Substitutions in a nanobody designed against the repressor YcgE

The starting design is a nanobody (VHH) modelled against a mostly helical surface of the HTH-type transcriptional repressor YcgE from Bacteroidota. Structures and changes in binding are all computed, and none has been checked by experiment. Residues are numbered sequentially along each chain, without an antibody numbering scheme.

Target: MAYKEKKIEKKYFSIGEVATQLNVTTSLIRFWENEFDIIKPKKNRKGNRQFTREDIENVKLIYHLVKEKGFTLQGAKDMLKNNQPHLQDRLKLIDSLKEIRVFLDELKNSMP

Starting design: EVQLVESGGGLVQAGGSLRLSCVASGIDLEDSGLAWYRQPPGNERDWVATIIETEPDYADSVKGRFTVSRDNAKNTLYLQMNSLEPEDTATYYCWDIDDDIWGQGTLVTVSS

Computed backbone of the complex, before any changes:
């Protein structure tokens, strides 16, 4: 069995890094933090938000519901109450398919 | 001194209109995400509208009746409220999302 590569993984992300990753504003992420219970990043001593990877996955889930599926804010809240585990699994699958699509696009662009 | 001051609230008959203002002093609103919230008597504060960059968004209960806008020259956030219903009775608050500053609120009462 192949041994997984061990490397130092970044544990905490700033709100700016999360905003850049999702191509949204920090204002939108702050708004979602106020409205959604599943986003609870800790703040450091200076008051700056420290997002974990779990926090980022929850932000991605909200992004998916609101920006990709077109749910209203209340609709997204209702979906999360009833379906969060299934939605997280579906989002992980979607992310994996997006990585495959990027690879295939790169292969396609390298062909004559 | 940094503060947000809401005004324009009052008593209005059902079906009427009001325009709320939120004037900032000591800070600029131009680059901030901004929001309106309301707190009905005896209830928690509920989201009404956001304007983040140039994109407004609204709670389902007010969509089509309320319009959020900003006037950067006057450093003011507005909420135009049309077709008011008794259920719109609340104290309305503005929020500067990026500076995390709230106003003191302005009371709107809609009578039948």
């Amino acid at each position: 069995m192949a041994y997984k590569e061990k490397k130092i993984e970044k544990k905490y992300f700033s709100i700016g890094e999360v905003a850049t990753q999702l191509n949204v504003t920090t204002s939108l992420i702050r708004f979602w933090e106020n409205e959604f219970d599943i986003i609870k990043p800790k703040k450091n001593r200076k008051g700056n938000r420290q997002f974990t990877r779990e926090d980022i996955e929850n932000v991605k889930l909200i992004y998916h519901l609101v920006k990709e599926k077109g749910f209203t804010l209340q609709g997204a809240k209702d979906m999360l109450k009833n379906n969060q585990p299934h939605l997280q699994d579906r989002l992980k699958l979607i992310d994996s398919l997006k990585e495959i699509r990027v690879f295939l696009d790169e292969l396609k662009n390298s062909m004559p | 001194e940094v503060q947000l001051v809401e005004s324009g609230g009052g008593l209005v008959q059902a079906g009427g209109s009001l325009r709320l203002s939120c004037v900032a002093s000591g800070i600029d609103l131009e680059d901030s995400g901004l929001a309106w919230y309301r707190q009905p008597p005896g209830n928690e504060r509920d989201w009404v509208a956001t304007i983040i960059e140039t994109e407004p968004d609204y709670a389902d209960s007010v969509k089509g009746r309320f319009t959020v806008s900003r006037d950067n020259a006057k450093n003011t956030l507005y909420l135009q409220m049309n077709s008011l219903e008794p259920e719109d009775t609340a104290t309305y608050y503005c929020w500067d999302i990026d500076d995390d500053i709230w106003g003191q609120g302005t009371l709107v009462t809609v009578s039948s």

The binder engages the target through its framework, CDR2 and CDR3. In the framework, Y37 hydrogen-bonds to target N34 and E35, W47 lies against target F31 and L73, and D60 meets target T72. In CDR2, T50 touches target F31, I52 rests on target S27 and L28, and E53 reaches target T25. In CDR3, W95 covers target F31 and N34, I97 sits against target S27 and R30, and D98 forms a hydrogen bond with that serine and a salt bridge with that arginine. This design is the initial running best, and each mutant is built on and compared with the running best of the moment.

I52W, in CDR2, is predicted to diminish binding sharply. The isoleucine fits against target S27 and L28, whereas the tryptophan mutant cannot be placed reliably on the target. The indole ring may be too large for this space.

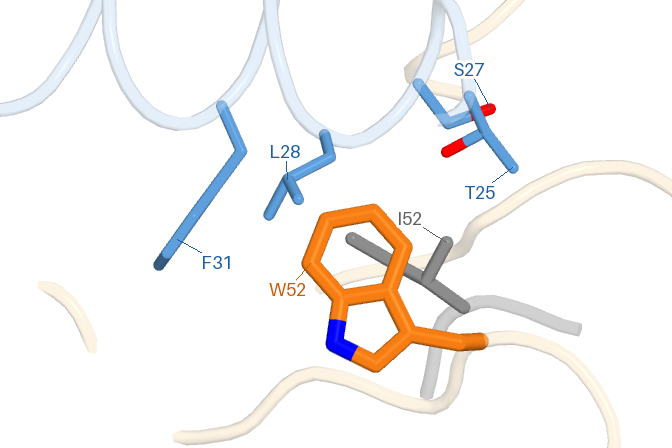
Binder substitution I52W near target T25, S27, L28 and F31, with the old side chain gray, the new one orange and target residues blue. These views use one predicted model apiece and draw its polar contacts as dashes; a bond that most other predictions lack is treated as absent in the text.

With I97L, in CDR3, the modelled interface deteriorates. Leucine keeps the contacts with target S27 and R30, adds target F31 and makes a backbone hydrogen bond to R30. Binder E53 and D100 gain salt bridges to target K67 and R49, while binder D60 leaves target T72. These mostly added contacts do not explain the decline.

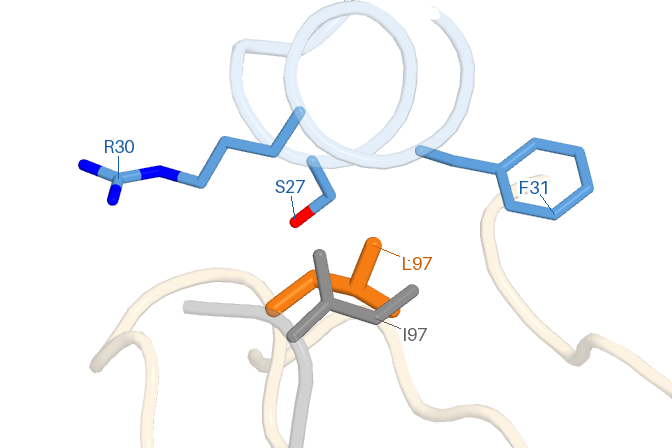
I97L beside target S27, R30 and F31.

I52V/I97L/D98S scores far below the running best. It alters three side chains around target S27 and removes the charge that pairs with target R30. No dependable binding geometry emerges, and the damage cannot be assigned to one substitution.

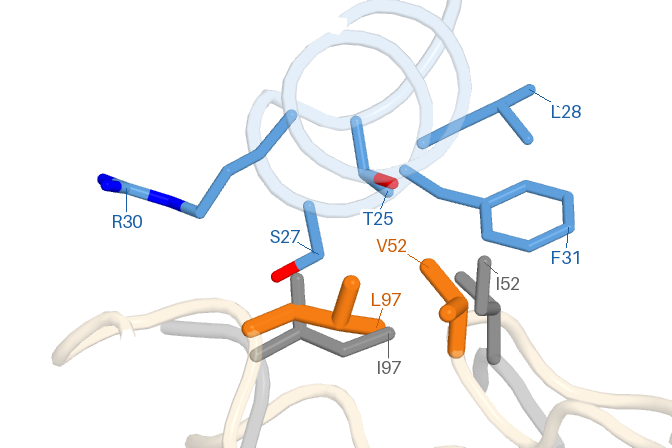
I97L and I52V with target T25, S27, L28, R30 and F31.

I52V/E53I/I97L is expected to hurt considerably. Binder D98 is retained, yet the placement is again uncertain. Shortening residue 52 and replacing the glutamate beside target T25 may compound the cost already seen with I97L.

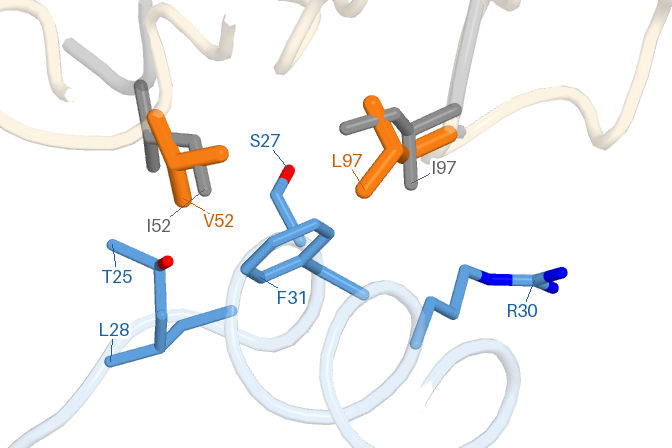
I52V and I97L with target T25, S27, L28, R30 and F31.

I97Y is predicted to weaken binding greatly. A long aromatic side chain replaces the compact isoleucine against target S27 and R30, and the model finds no convincing complex. The ring plausibly crowds the target helix.

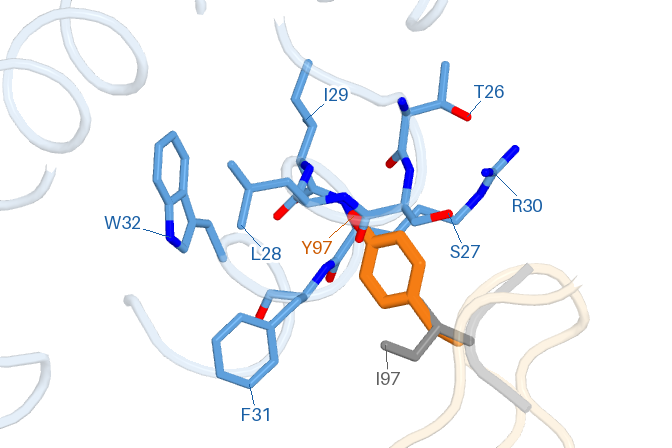
I97Y laid onto the earlier design's pose, near target S27, R30, F31 and neighboring residues.

G33R/I52K/D98S scores far below the running best. Binder G33, in CDR1, originally just grazes target S27, and the mutant's position on the target is unresolved. Adding two long cations and removing an acid probably suits a surface bearing R30 poorly, although the individual effects are unknown.

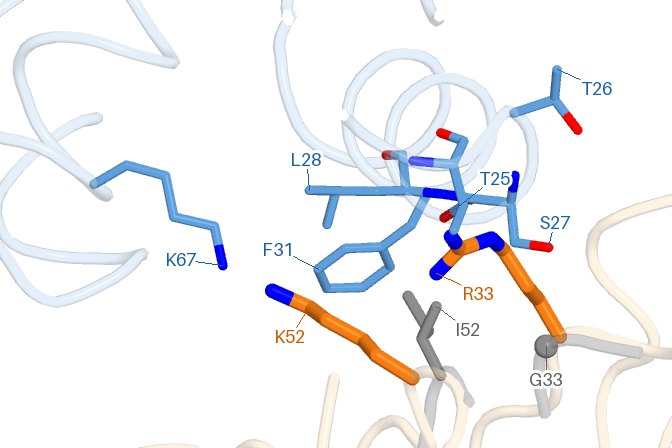
I52K and G33R laid onto the earlier design's pose, near target T25, S27, L28, F31 and K67.

Under W95A, the modelled interface deteriorates severely. The CDR3 tryptophan spans target F31 and N34, which a methyl group cannot do, and the mutant has no reliable docking. This single substitution suggests that the broad aromatic surface is an anchor.

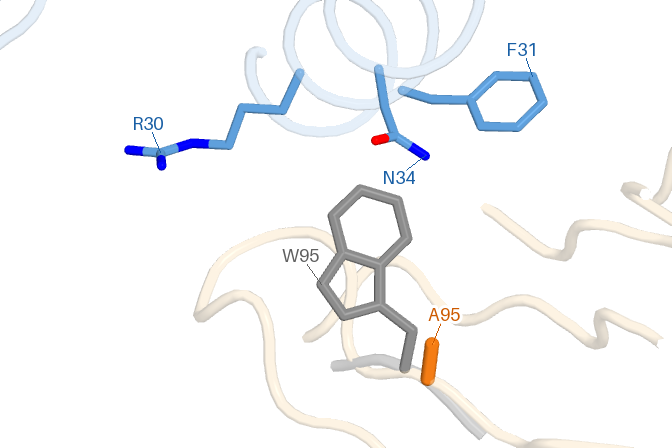
W95A beside target R30, F31 and N34.

I97R is expected to hurt badly. It puts a long, positive side chain where isoleucine touches target S27 and R30, leaving no trustworthy model of the complex. Repulsion from R30 may contribute, but neutral leucine and tyrosine also fare poorly, pointing to a requirement for shape.

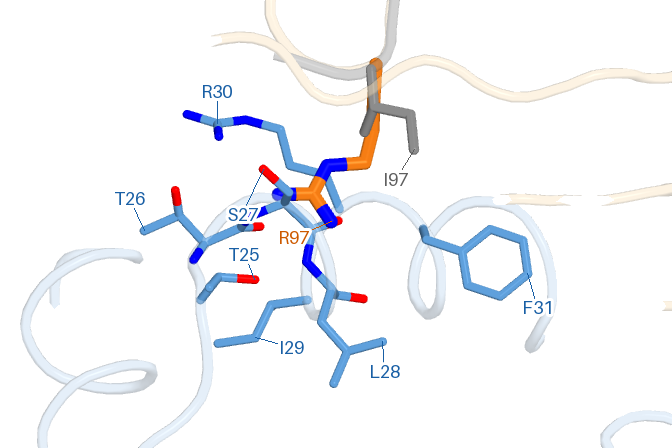
I97R laid onto the earlier design's pose, near target S27, R30, F31 and neighboring residues.

D98Q is predicted to diminish binding steeply. Aspartate bonds to both target S27 and R30, whereas the glutamine mutant settles into no clear arrangement. Glutamine can still form hydrogen bonds, but it is longer and lacks the charge for a salt bridge.

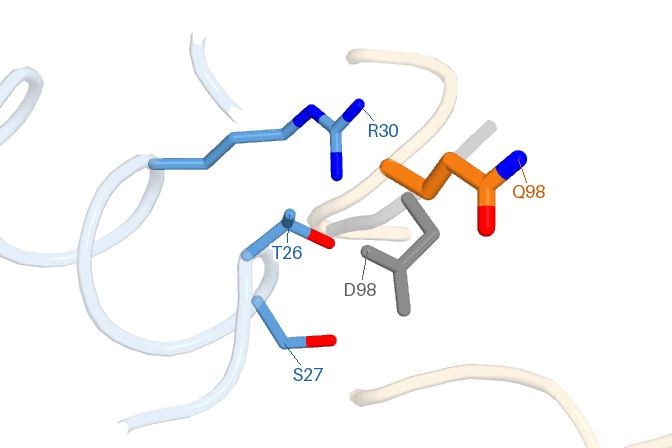
D98Q laid onto the earlier design's pose, near target T26, S27 and R30.

With D57M, in CDR2, the modelled interface improves. Aspartate makes no lasting contact, while methionine reaches target L28 and F31, although binder E53 loses its contact with target T25. A flexible, nonpolar side chain probably suits this hydrophobic patch better than a carboxylate. The mutant becomes the running best.

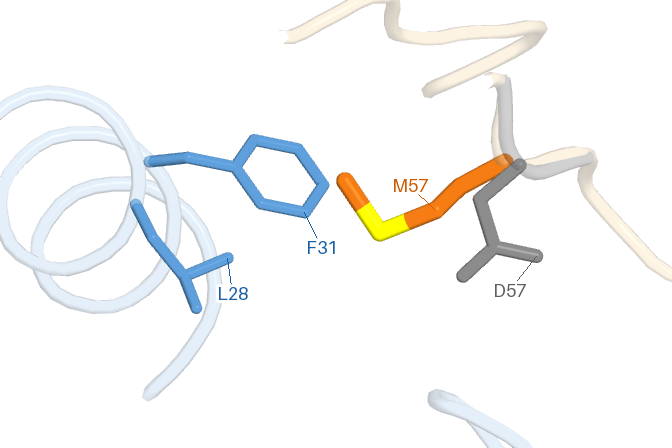
D57M beside target L28 and F31.

W95Y/I97Q/D98Q scores far below the new running best. It shrinks the ring over target F31 and N34, makes the side chain against target R30 and F31 polar, and removes the salt bridge to R30. The binding mode is undetermined. Because D98Q is damaging alone, this says little about the other two substitutions.

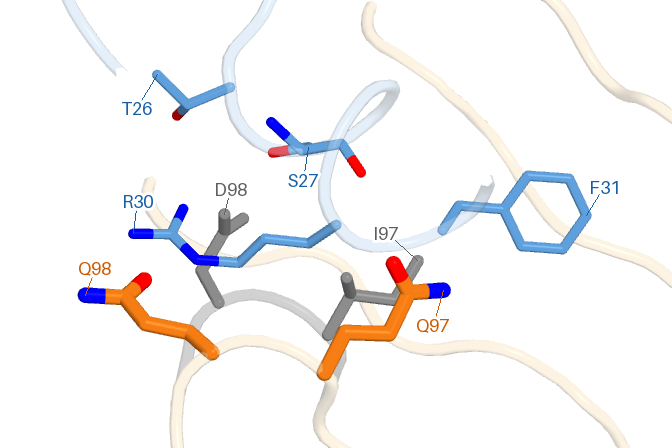
I97Q and D98Q laid onto the earlier design's pose, near target T26, S27, R30 and F31.

T50I/E53S/D98S is expected to hurt substantially. Binder I50 still touches target F31, and S53 loses the glutamate's faint contact with target T25. Binder S98 hydrogen-bonds to target S27 and makes a backbone hydrogen bond with target R30, but the salt bridge is gone. Elsewhere, binder W47 gains target E35 and binder M57 loses F31. The missing charge pair is a likely cause, though it is not isolated here.

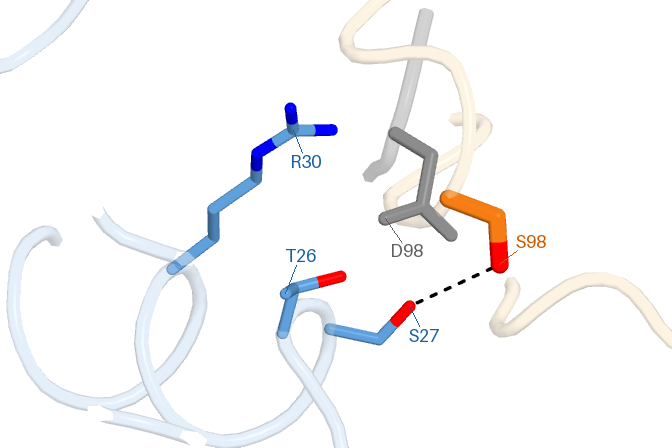
D98S beside target T26, S27 and R30.

S32H/P56L/D99N, with one substitution in each CDR, is predicted to boost binding. None of these positions holds a persistent contact before or after. Binder E53 regains target T25, while binder M57 loosens from target F31. The contacts do not account for the gain, which might arise from loop conformation or the removal of a negative charge. All three substitutions join D57M in the running best.

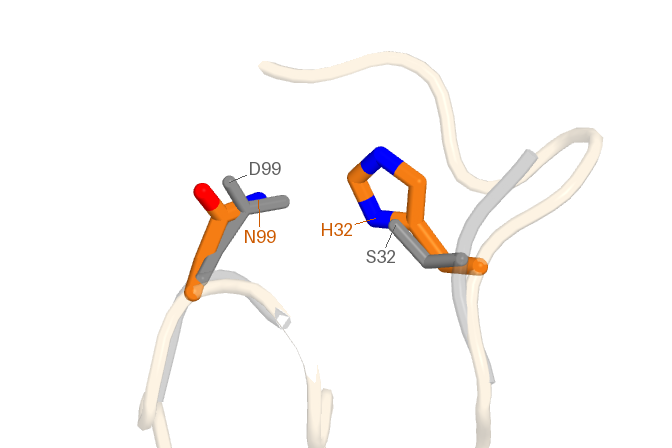
S32H and D99N, with no target residue close enough to be drawn.

I97L, made on this updated background, scores far below the running best. Isoleucine here touches target S27, R30 and F31. Leucine gives up R30, and neighboring binder D98 fits less closely against S27. Its contacts differ from those of the earlier I97L mutant, but both results suggest a preference for the beta-branched shape of isoleucine.

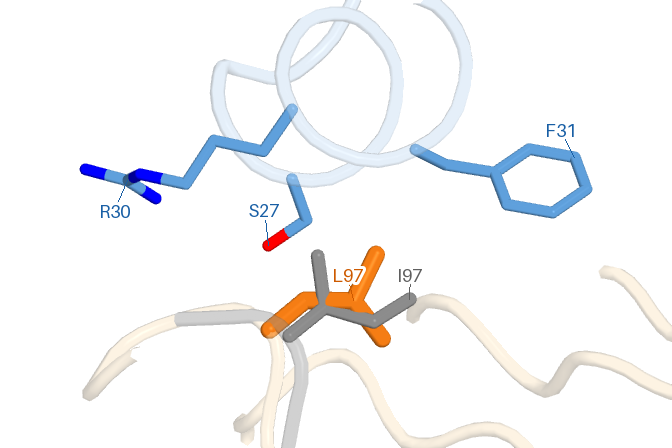
I97L on the updated background, beside target S27, R30 and F31.

The reversion M57D is expected to hurt. Methionine by now only brushes target L28 and F31, but aspartate makes no stable contact at all. Binder I52 also loses target T25, and binder D98 sits less snugly on target S27. Methionine is thus preferred in two backgrounds, even where its direct contact is light.

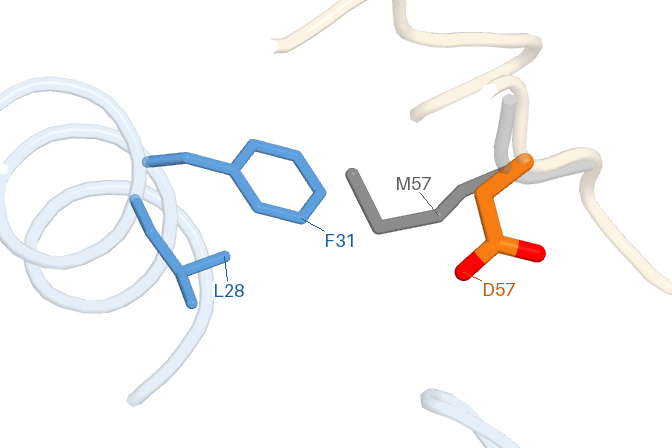
M57D beside target L28 and F31.

With T50I/E55L/M57L, all in CDR2, the modelled interface deteriorates markedly. Binder E55 forms a salt bridge with target K67 in the running best, and leucine trades this for a glancing contact with target L28. Binder L57 makes no consistent contact, while I50 stays on target F31. Binder I97 loses F31, binder D98 loosens from target S27, and binder D46 approaches the like-charged target E35. Any of these changes could contribute.

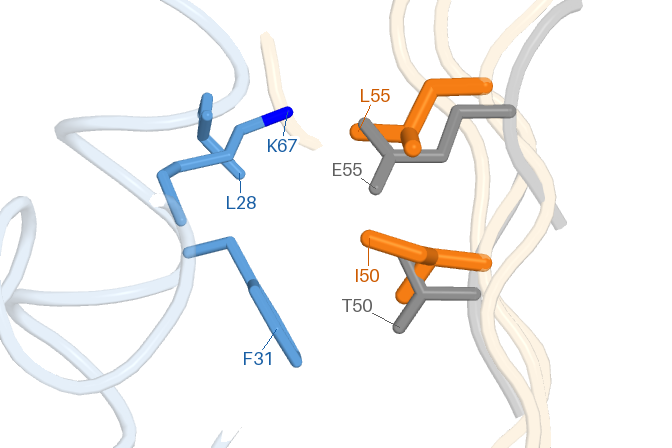
T50I and E55L with target L28, F31 and K67.

D98L is predicted to diminish binding strongly. The side-chain hydrogen bond to target S27 and the salt bridge to target R30 disappear, leaving a backbone hydrogen bond to R30. Binder G33 gains a backbone hydrogen bond to S27, binder W95 and I97 make new contacts with R30, and binder D60 leaves target T72. The gains apparently cannot replace the carboxylate, which glutamine and serine also lack.

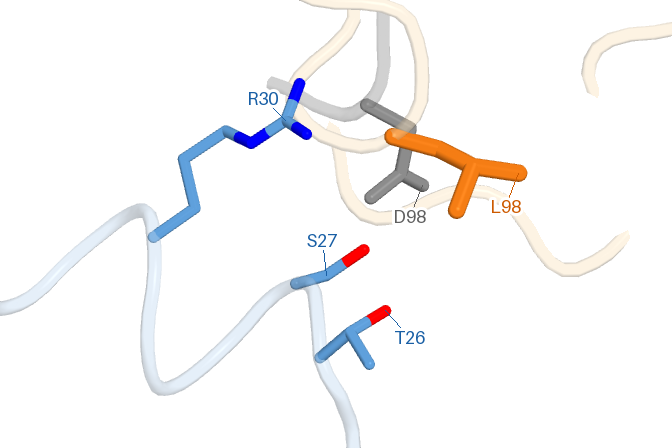
D98L beside target T26, S27 and R30.

G33T/I52L/I97L scores far below the running best. It adds a side chain close to target S27 and reshapes both isoleucines, which together cover target T25, S27, L28, R30 and F31. The mutant cannot be positioned with any certainty. I97L alone is costly on this background, so the other effects remain unresolved.

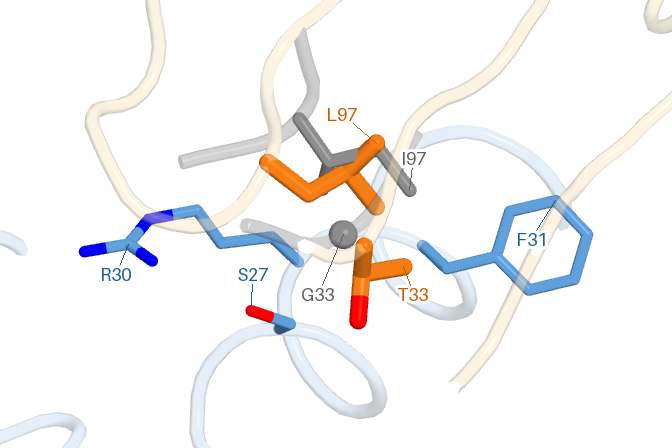
I97L and G33T with target S27, R30 and F31.

D28T/L29V/H32N, in the binder's CDR1, leaves predicted binding about the same. Neither the old nor the new side chains engage the target steadily, and the only loss is the close fit of binder D98 against target S27. This stretch appears tolerant, and the running best is unchanged.

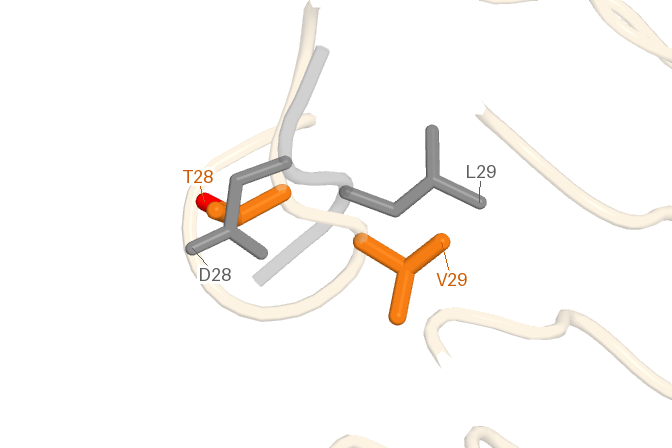
Binder D28T and L29V, with no target residue close enough to be drawn.

The best design overall is S32H/P56L/D57M/D99N. It scores far above the starting design, and its interface is predicted with confidence.

Final design: EVQLVESGGGLVQAGGSLRLSCVASGIDLEDHGLAWYRQPPGNERDWVATIIETELMYADSVKGRFTVSRDNAKNTLYLQMNSLEPEDTATYYCWDIDNDIWGQGTLVTVSS

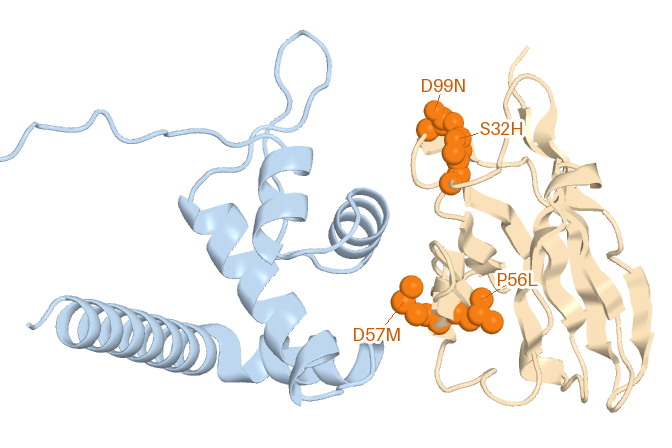
The whole final complex, with the target pale blue, the binder pale orange and side chains that differ from the start as orange spheres.

The predictions favor a binder that covers target L28 and F31 with nonpolar groups while satisfying target S27 and R30. On the binder, the clearest preferences are tryptophan at 95 over target F31 and N34, isoleucine at 97 against the same helix, and aspartate at 98 for its hydrogen bond and salt bridge. Isoleucine is also favored at 52, although only tryptophan is tested there alone, and methionine is preferred to aspartate at 57. Binder T50, E53 and the E55 salt bridge to target K67 are retained, but these positions are varied only in combination. The framework contacts of Y37, W47 and D60 remain in the final design and are untested.

The predictions argue against a large ring at binder position 52 or 97, leucine or arginine at 97, truncation at 95 and loss of the acid at 98. Additional contacts do not by themselves mark a better design. The modelled gains come from the edge of the interface and from loop positions outside it, with the central side chains left intact.